Q: What is the target?

A: It is a DUF7446 family protein from Enterobacterales, possibly just one domain of it.

Q: Here are the starting sequences.

Target: MANPITLGYSPLTGKIYAGRSKPAKGMAEGVRIFTADKFDVTDQAIGIVADKLAHDGKPIKWIYVDGRVMTLSVVITEPQQEAHHIVKG

Minibinder: SFFNYMLDPDELVRELKKMSEAEVRRLANKLGGPGAEALIEEFIALYRKVKRGLITDRASKRKVAAVYSRFLGRLRENLTGGSPSSPRRIDQ

Predicted complex (target, then binder):
């Protein structure tokens, strides 16, 4: 079977890539190396996730083994209107 | 896996060639955080070989990538609290 198509992040380039990859011998756990062409899918991946979150209307949460919680959410901010004068007493 | 980092040894060496040593140190400090001083100096030594044109074959690029991958390992450790498994979805 061919190596799977996976998504992965590169802190070096700041990009999210898609491509066939495998774990790399001699490298840290969670690091994959491409075995074929890779494709920059950063804007597409982020846009699709943002669209899904906006549609679902609620955040996604995960809990780590050590109890920390990661929350992913989208906020669409309405255009602000000019406020009335602020009155100080 | 939830935390896949992608590494391309050719791309890594190409990007390092474009960077100044100061930029590489900033990257290494950002990725390594506290306690990574020895790893940072090991990586800087390899960076200097890249700038001198001494890293040209697949095996040598792979060695640079292996050291860089230890920074990615540190990021993963910090994020996961040392767990090899993904964090769990919480039912909403």
């Amino acid at each position: 079977m061919a190596n799977p198509i996976t998504l992965g992040y590169s802190p070096l380039t700041g990009k999210i890539y898609a491509g066939r990859s495998k774990p790399a011998k001699g490298m840290a756990e969670g690091v994959r190396i491409f075995t074929a062409d890779k494709f920059d899918v950063t804007d597409q991946a982020i846009g699709i996730v943002a669209d899904k979150l906006a549609h679902d209307g609620k955040p996604i949460k995960w809990i780590y083994v050590d109890g920390r919680v990661m929350t992913l959410s989208v906020v669409i901010t309405e255009p602000q209107q000019e406020a009335h004068h602020i009155v100080k007493g | 896996s939830f935390f896949n980092y992608m590494l391309d040894p050719d791309e890594l060496v190409r990007e390092l060639k474009k960077m100044s040593e100061a930029e590489v140190r900033r990257l290494a400090n950002k990725l390594g955080g506290p306690g990574a001083e020895a790893l940072i100096e090991e990586f800087i030594a390899l960076y200097r070989k890249v700038k001198r044109g001494l890293i040209t074959d697949r095996a040598s690029k792979r060695k640079v990538a292996a050291v860089y991958s230890r920074f990615l390992g540190r990021l993963r450790e910090n994020l996961t609290g040392g767990s090899p498994s993904s964090p769990r979805r919480i039912d909403q």

Where do they meet?

A: The binder's N-terminal loop runs along the target's strand at L7 to Y9 and its loop at R32 to F34. Binder helices face the target's loops around P11 and M27, and a short C-terminal strand pairs with target K61 to I63. All structures and binding changes here are computed, with no measurement to confirm them.

Q: What does A66→M + S86→A + P87→I do?

A: Predicted binding is stronger, and this mutant becomes the current lead. In helix 4, M66 rests against target G26 and M27, which alanine only grazed. Loop residue A86 gains a backbone hydrogen bond to target V65, while I87 keeps proline's contacts with target W62 and Y64. Removing proline may help the strand pair, but the credit belongs to the edits as a group.

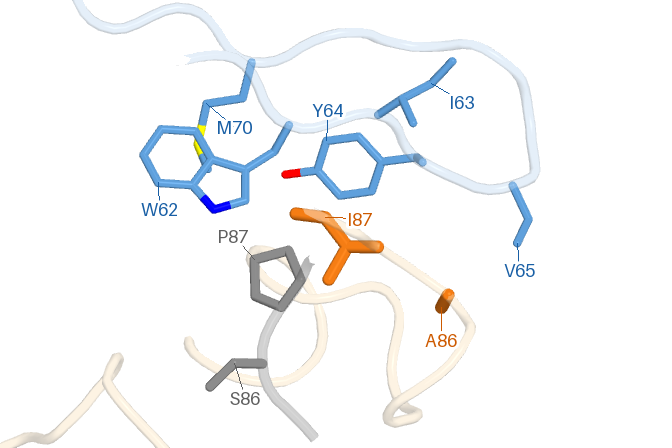
P87→I and S86→A near target W62, Y64 and V65, with old side chains gray, new ones orange and target residues blue. Dashes in these pictures mark polar contacts in a single prediction; the text goes by what most predictions agree on, which may be fewer bonds.

Q: How about L27→F, in helix 2?

A: Predicted binding is about the same, so the edit is dropped. Leucine just brushes target L12, whereas the ring lies against both P11 and L12. The extra nonpolar contact brings no evident benefit.

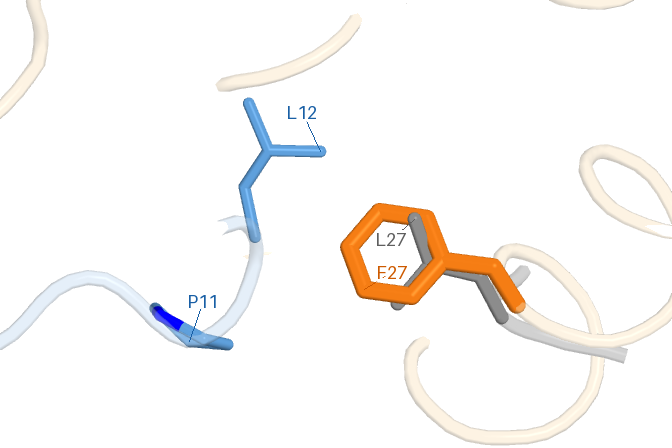
L27→F beside target P11 and L12.

Q: And L12→I, in helix 1?

A: This gives weaker predicted binding and is not kept. Either side chain touches the target's own L12, but binder S69 loses its hold on target A28 and V31. Isoleucine branches closer to the backbone and may shift how the helices sit.

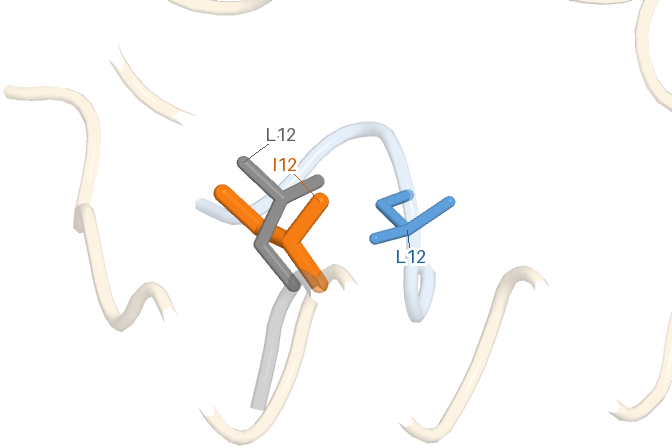
The binder's L12→I beside the target's L12.

Q: What happens with S69→Y, in helix 4?

A: Predicted binding is far weaker, and serine stays. It nestles against target M27 and V31 and hydrogen-bonds to the backbone of A28. With tyrosine, the binder cannot be placed reliably, which suggests there is no room for a ring.

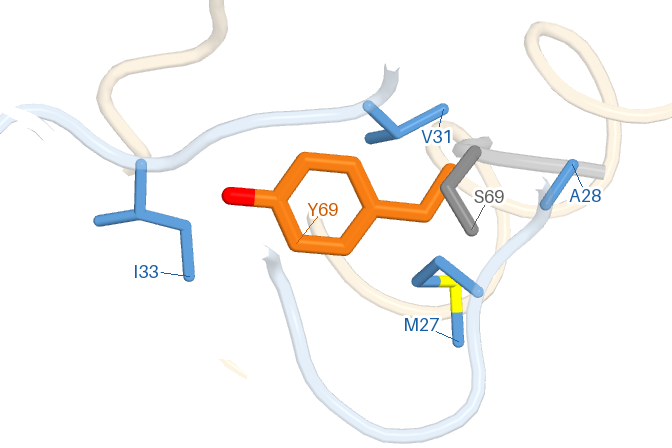
S69→Y with target M27, A28, V31 and I33.

Q: What about M6→F, in the N-terminal loop?

A: There is no real change in predicted binding, so the current lead stands. Phenylalanine keeps methionine's contacts, including target G8, R32, F34 and the backbone bond to Y9, and adds T6 and Y17. This surface seems to accept the ring without rewarding it.

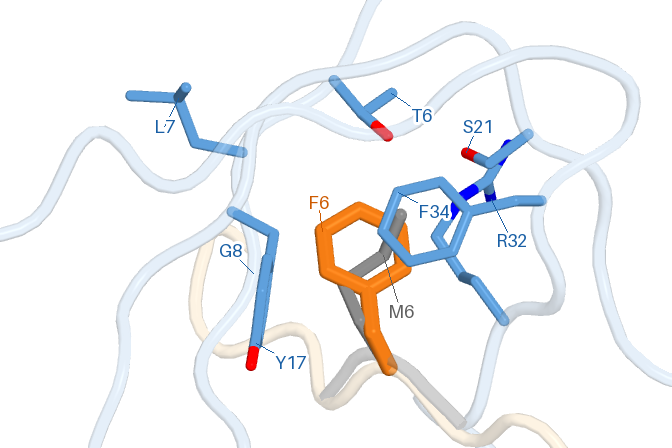
M6→F among target G8, Y17, R32 and F34.

Q: And E11→Y, in helix 1?

A: Predicted binding holds level, and glutamate is retained. Its salt bridge to target K38 gives way to a ring that leans on K38 and hydrogen-bonds to target Y17, while contact with T13 persists. The new interactions may offset the lost charge pair.

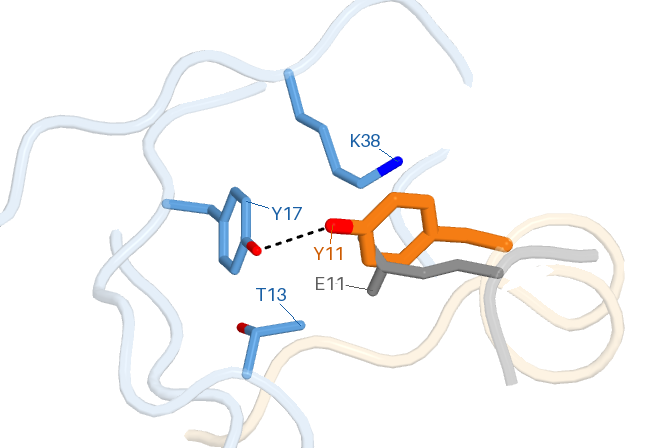
E11→Y with target T13, Y17 and K38.

Q: What does L75→K do, in helix 4?

A: It makes predicted binding stronger, giving a new current lead. Leucine hardly reaches target P11, but lysine settles against it. No salt bridge appears, so the gain may come from lysine's long hydrocarbon stem. Binder M6 and P9 also pick up contacts with target Y17 and I33, respectively.

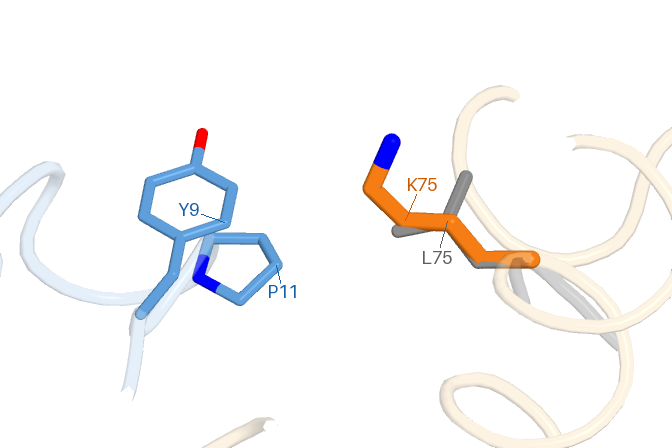
L75→K near target Y9 and P11.

Q: How does M66→V + K75→H + A86→S + I87→P fare?

A: Predicted binding is weaker, and none of these is kept. V66 touches target M27 but loses G26, H75 lets go of target P11, and S86 loses the backbone bond to target V65. P87 still meets target W62 and Y64. Several earlier gains in contact disappear together, so no single edit can be blamed.

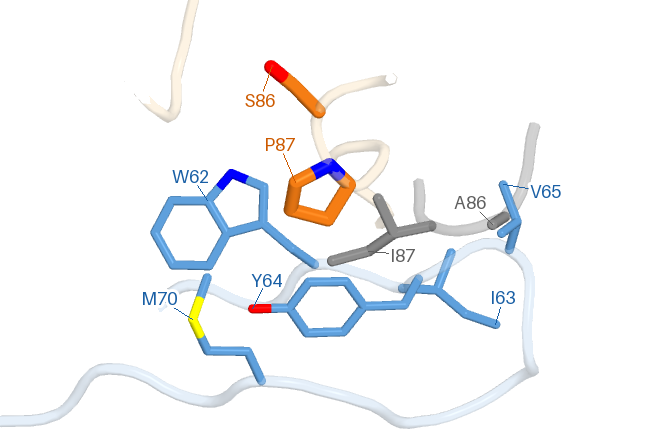
I87→P and A86→S near target W62, Y64 and V65.

Q: And M6→P + L7→I + K75→Y + I87→M?

A: Stronger predicted binding makes this the current lead. P6 lies against target G8, R32 and F34, though proline has no amide hydrogen and gives up the bond to Y9. I7 loses target M27 but keeps V31 and adds a backbone bond to F34 alongside the one to R32. Binder Y5 releases its bonds to target G30 and R32, so the loop seems to settle differently.

Y75 keeps the contact with target P11, and M87 reaches past target W62 and Y64 to M70, a nonpolar patch suited to its flexible chain. Which edit matters most is unresolved.

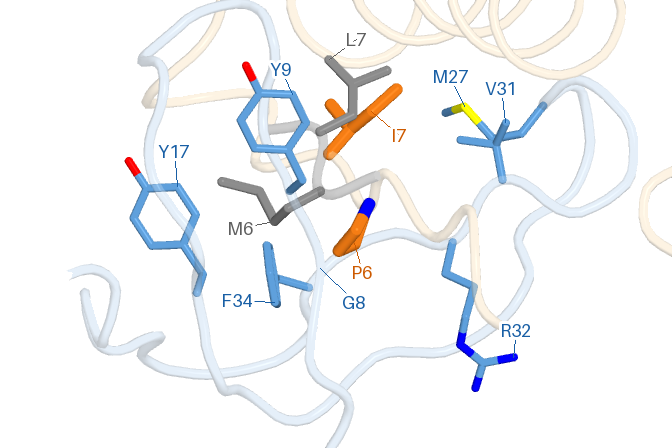
M6→P and L7→I near target G8, V31, R32 and F34.

Q: What about P6→R + D8→E + R70→I?

A: Predicted binding is much weaker, so the current lead stays. R6 hydrogen-bonds to target T6, L7 and Y9, but brings a positive charge close to target R32. Lengthening loop residue D8 to glutamate loses the salt bridge with target K38. In helix 4, I70 loses a faint contact with target A28. Poorer charge matching is a plausible cause, though the edits are not separated.

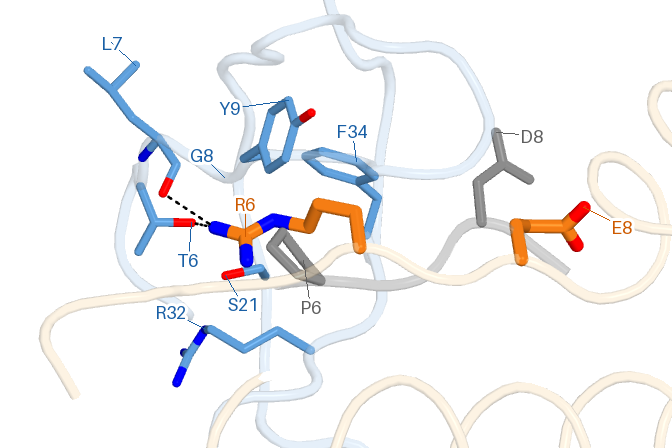
P6→R and D8→E, shown with target T6, L7, Y9, R32 and F34.

Q: And P6→W alone?

A: Here predicted binding is far weaker, and proline stays. Tryptophan touches more of the target, from T6 through Y9 to Y17 and S21, and forms new hydrogen bonds. Yet binder I7 loses its backbone bond to target F34, and D8 sits less closely against target K38. The bulky ring may gain its contacts by displacing the rest of the loop.

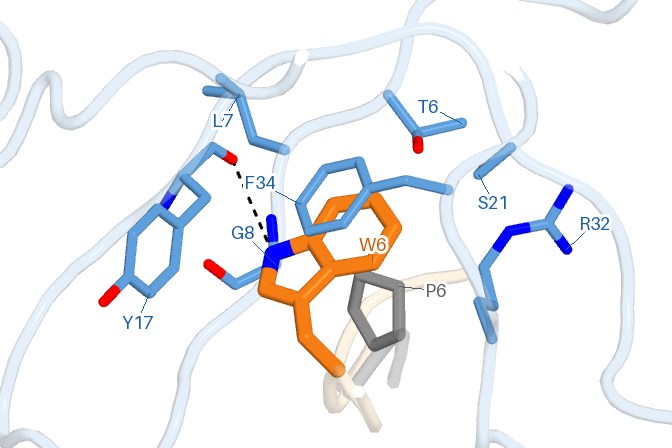
P6→W among target G8, Y17, S21, R32 and F34.

Q: What comes of E11→R + S69→V + I90→F?

A: The mutant has far weaker predicted binding and is set aside. No dependable arrangement of the complex emerges, so any explanation rests on the old contacts. Arginine reverses the charge facing target K38, and valine removes serine's hydroxyl beside target A28. Phenylalanine enlarges a tail residue already resting on target K61, W62 and I63. Any of these could be responsible.

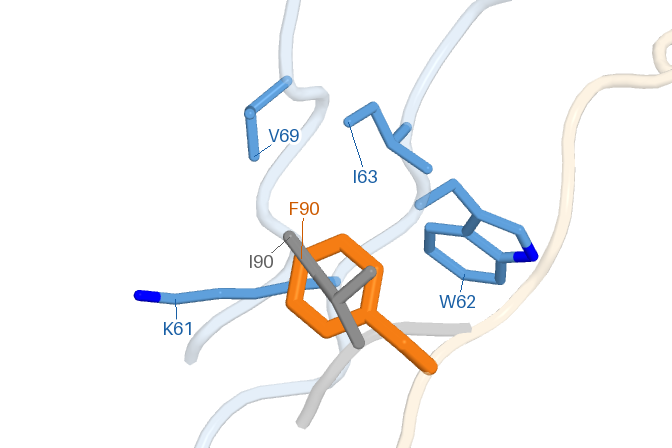
I90→F with target K61, W62, I63 and V69.

Q: How about M66→S?

A: Predicted binding is essentially unchanged, and methionine is kept. Serine trades nonpolar contact with target G26 and M27 for a hydrogen bond to G26's backbone. A large side chain is apparently optional here.

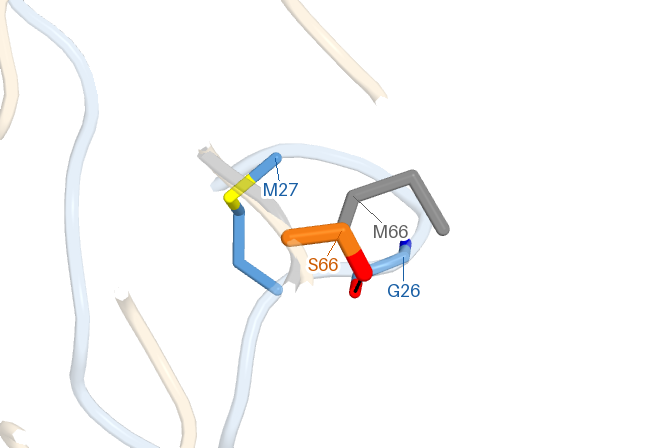
M66→S beside target G26 and M27.

Q: And F2→L + E11→P + A65→I + R76→I?

A: Predicted binding becomes much weaker, and the set is dropped. Near the N-terminus, L2 keeps target W62 but loses M70. P11 in the binder gives up glutamate's links to target T13, Y17 and K38, barely reaching the last, and may also disturb helix 1. In helix 4, I65 loses target M27, while I76 swaps a hydrogen bond to target E29's backbone for contact with G30. The individual costs are unknown.

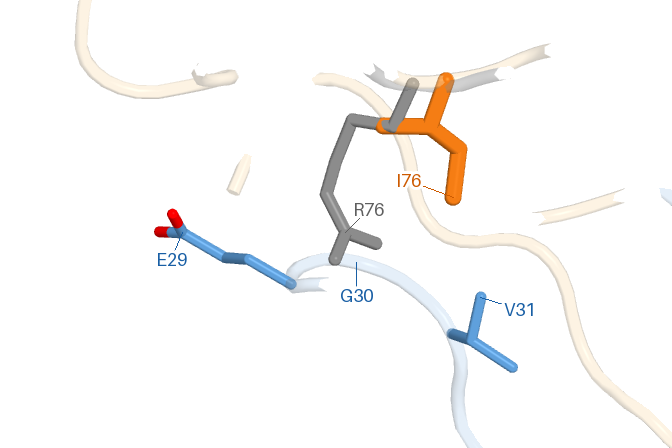
R76→I near target E29, G30 and V31.

Q: What does I7→L + M66→V + S85→D do?

A: It leaves predicted binding weaker, so the current lead is unchanged. L7 in the binder regains target M27 but loses the backbone bond to F34, and V66 loses target G26. Loop position 85 has no lasting target contact with either residue. Since position 66 tolerates serine, the altered N-terminal loop is a reasonable suspect, though valine's branching could also matter.

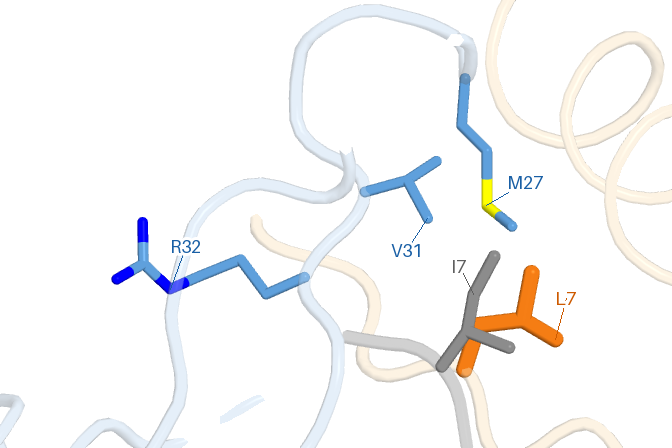
I7→L near target M27, V31 and R32.

Q: What about Y68→H + L72→P + R89→E?

A: Predicted binding is far weaker, and these edits are discarded. In helix 4, H68 loses tyrosine's light touch on target P11 and L12, and P72 loses leucine's contacts with target P11 and V31. In the strand, E89 no longer meets target I60 and W62. Proline may distort the helix, but the charge reversal could contribute too.

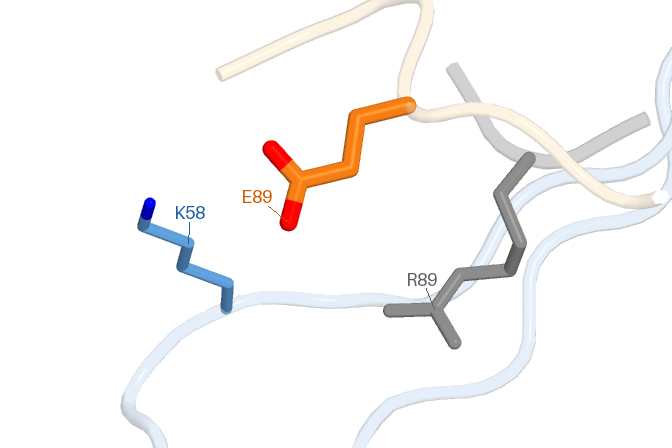
R89→E near target K58, with the old binder laid onto the new pose.

Q: Which design is best overall?

A: It carries M6→P + L7→I + A66→M + L75→Y + S86→A + P87→M relative to the start. Its predicted binding is far stronger than the starting design's, and its interface is modelled with confidence.

Final sequence: SFFNYPIDPDELVRELKKMSEAEVRRLANKLGGPGAEALIEEFIALYRKVKRGLITDRASKRKVAMVYSRFLGRYRENLTGGSPSAMRRIDQ

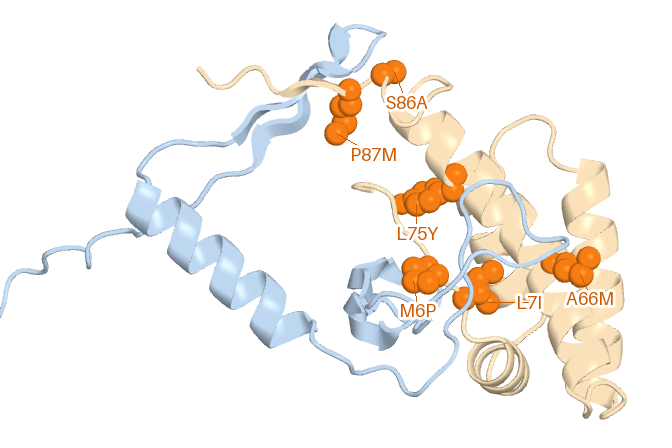
The final complex, with the target pale blue, the binder pale orange and side chains that differ from the start as orange spheres.

Q: What does this target want from a binder?

A: The predictions favor backbone pairing at both ends of the binder. In the N-terminal loop, N4 pairs with target Y9, and I7 with target R32 and F34, with a compact proline at position 6. At the other end, A86, R88 and I90 pair with target V65, I63 and K61, while M87 and F2 cover the nonpolar patch at target W62 and M70.

Between these, the predictions favor leucine at binder positions 12 and 72, a small serine at 69, and a side chain at 75 that reaches target P11, such as lysine or tyrosine. Acidic D8 and E11 complement target K38, although tyrosine can stand in at 11. Position 66 accepts methionine or serine.

The clearest edits to avoid are tryptophan at 6, tyrosine at 69 and isoleucine at 12. Positive charge near target R32 or K38 and proline at binder 11, 72 or 87 also look unfavorable, but only as parts of combined edits. More contact alone does not ensure stronger predicted binding.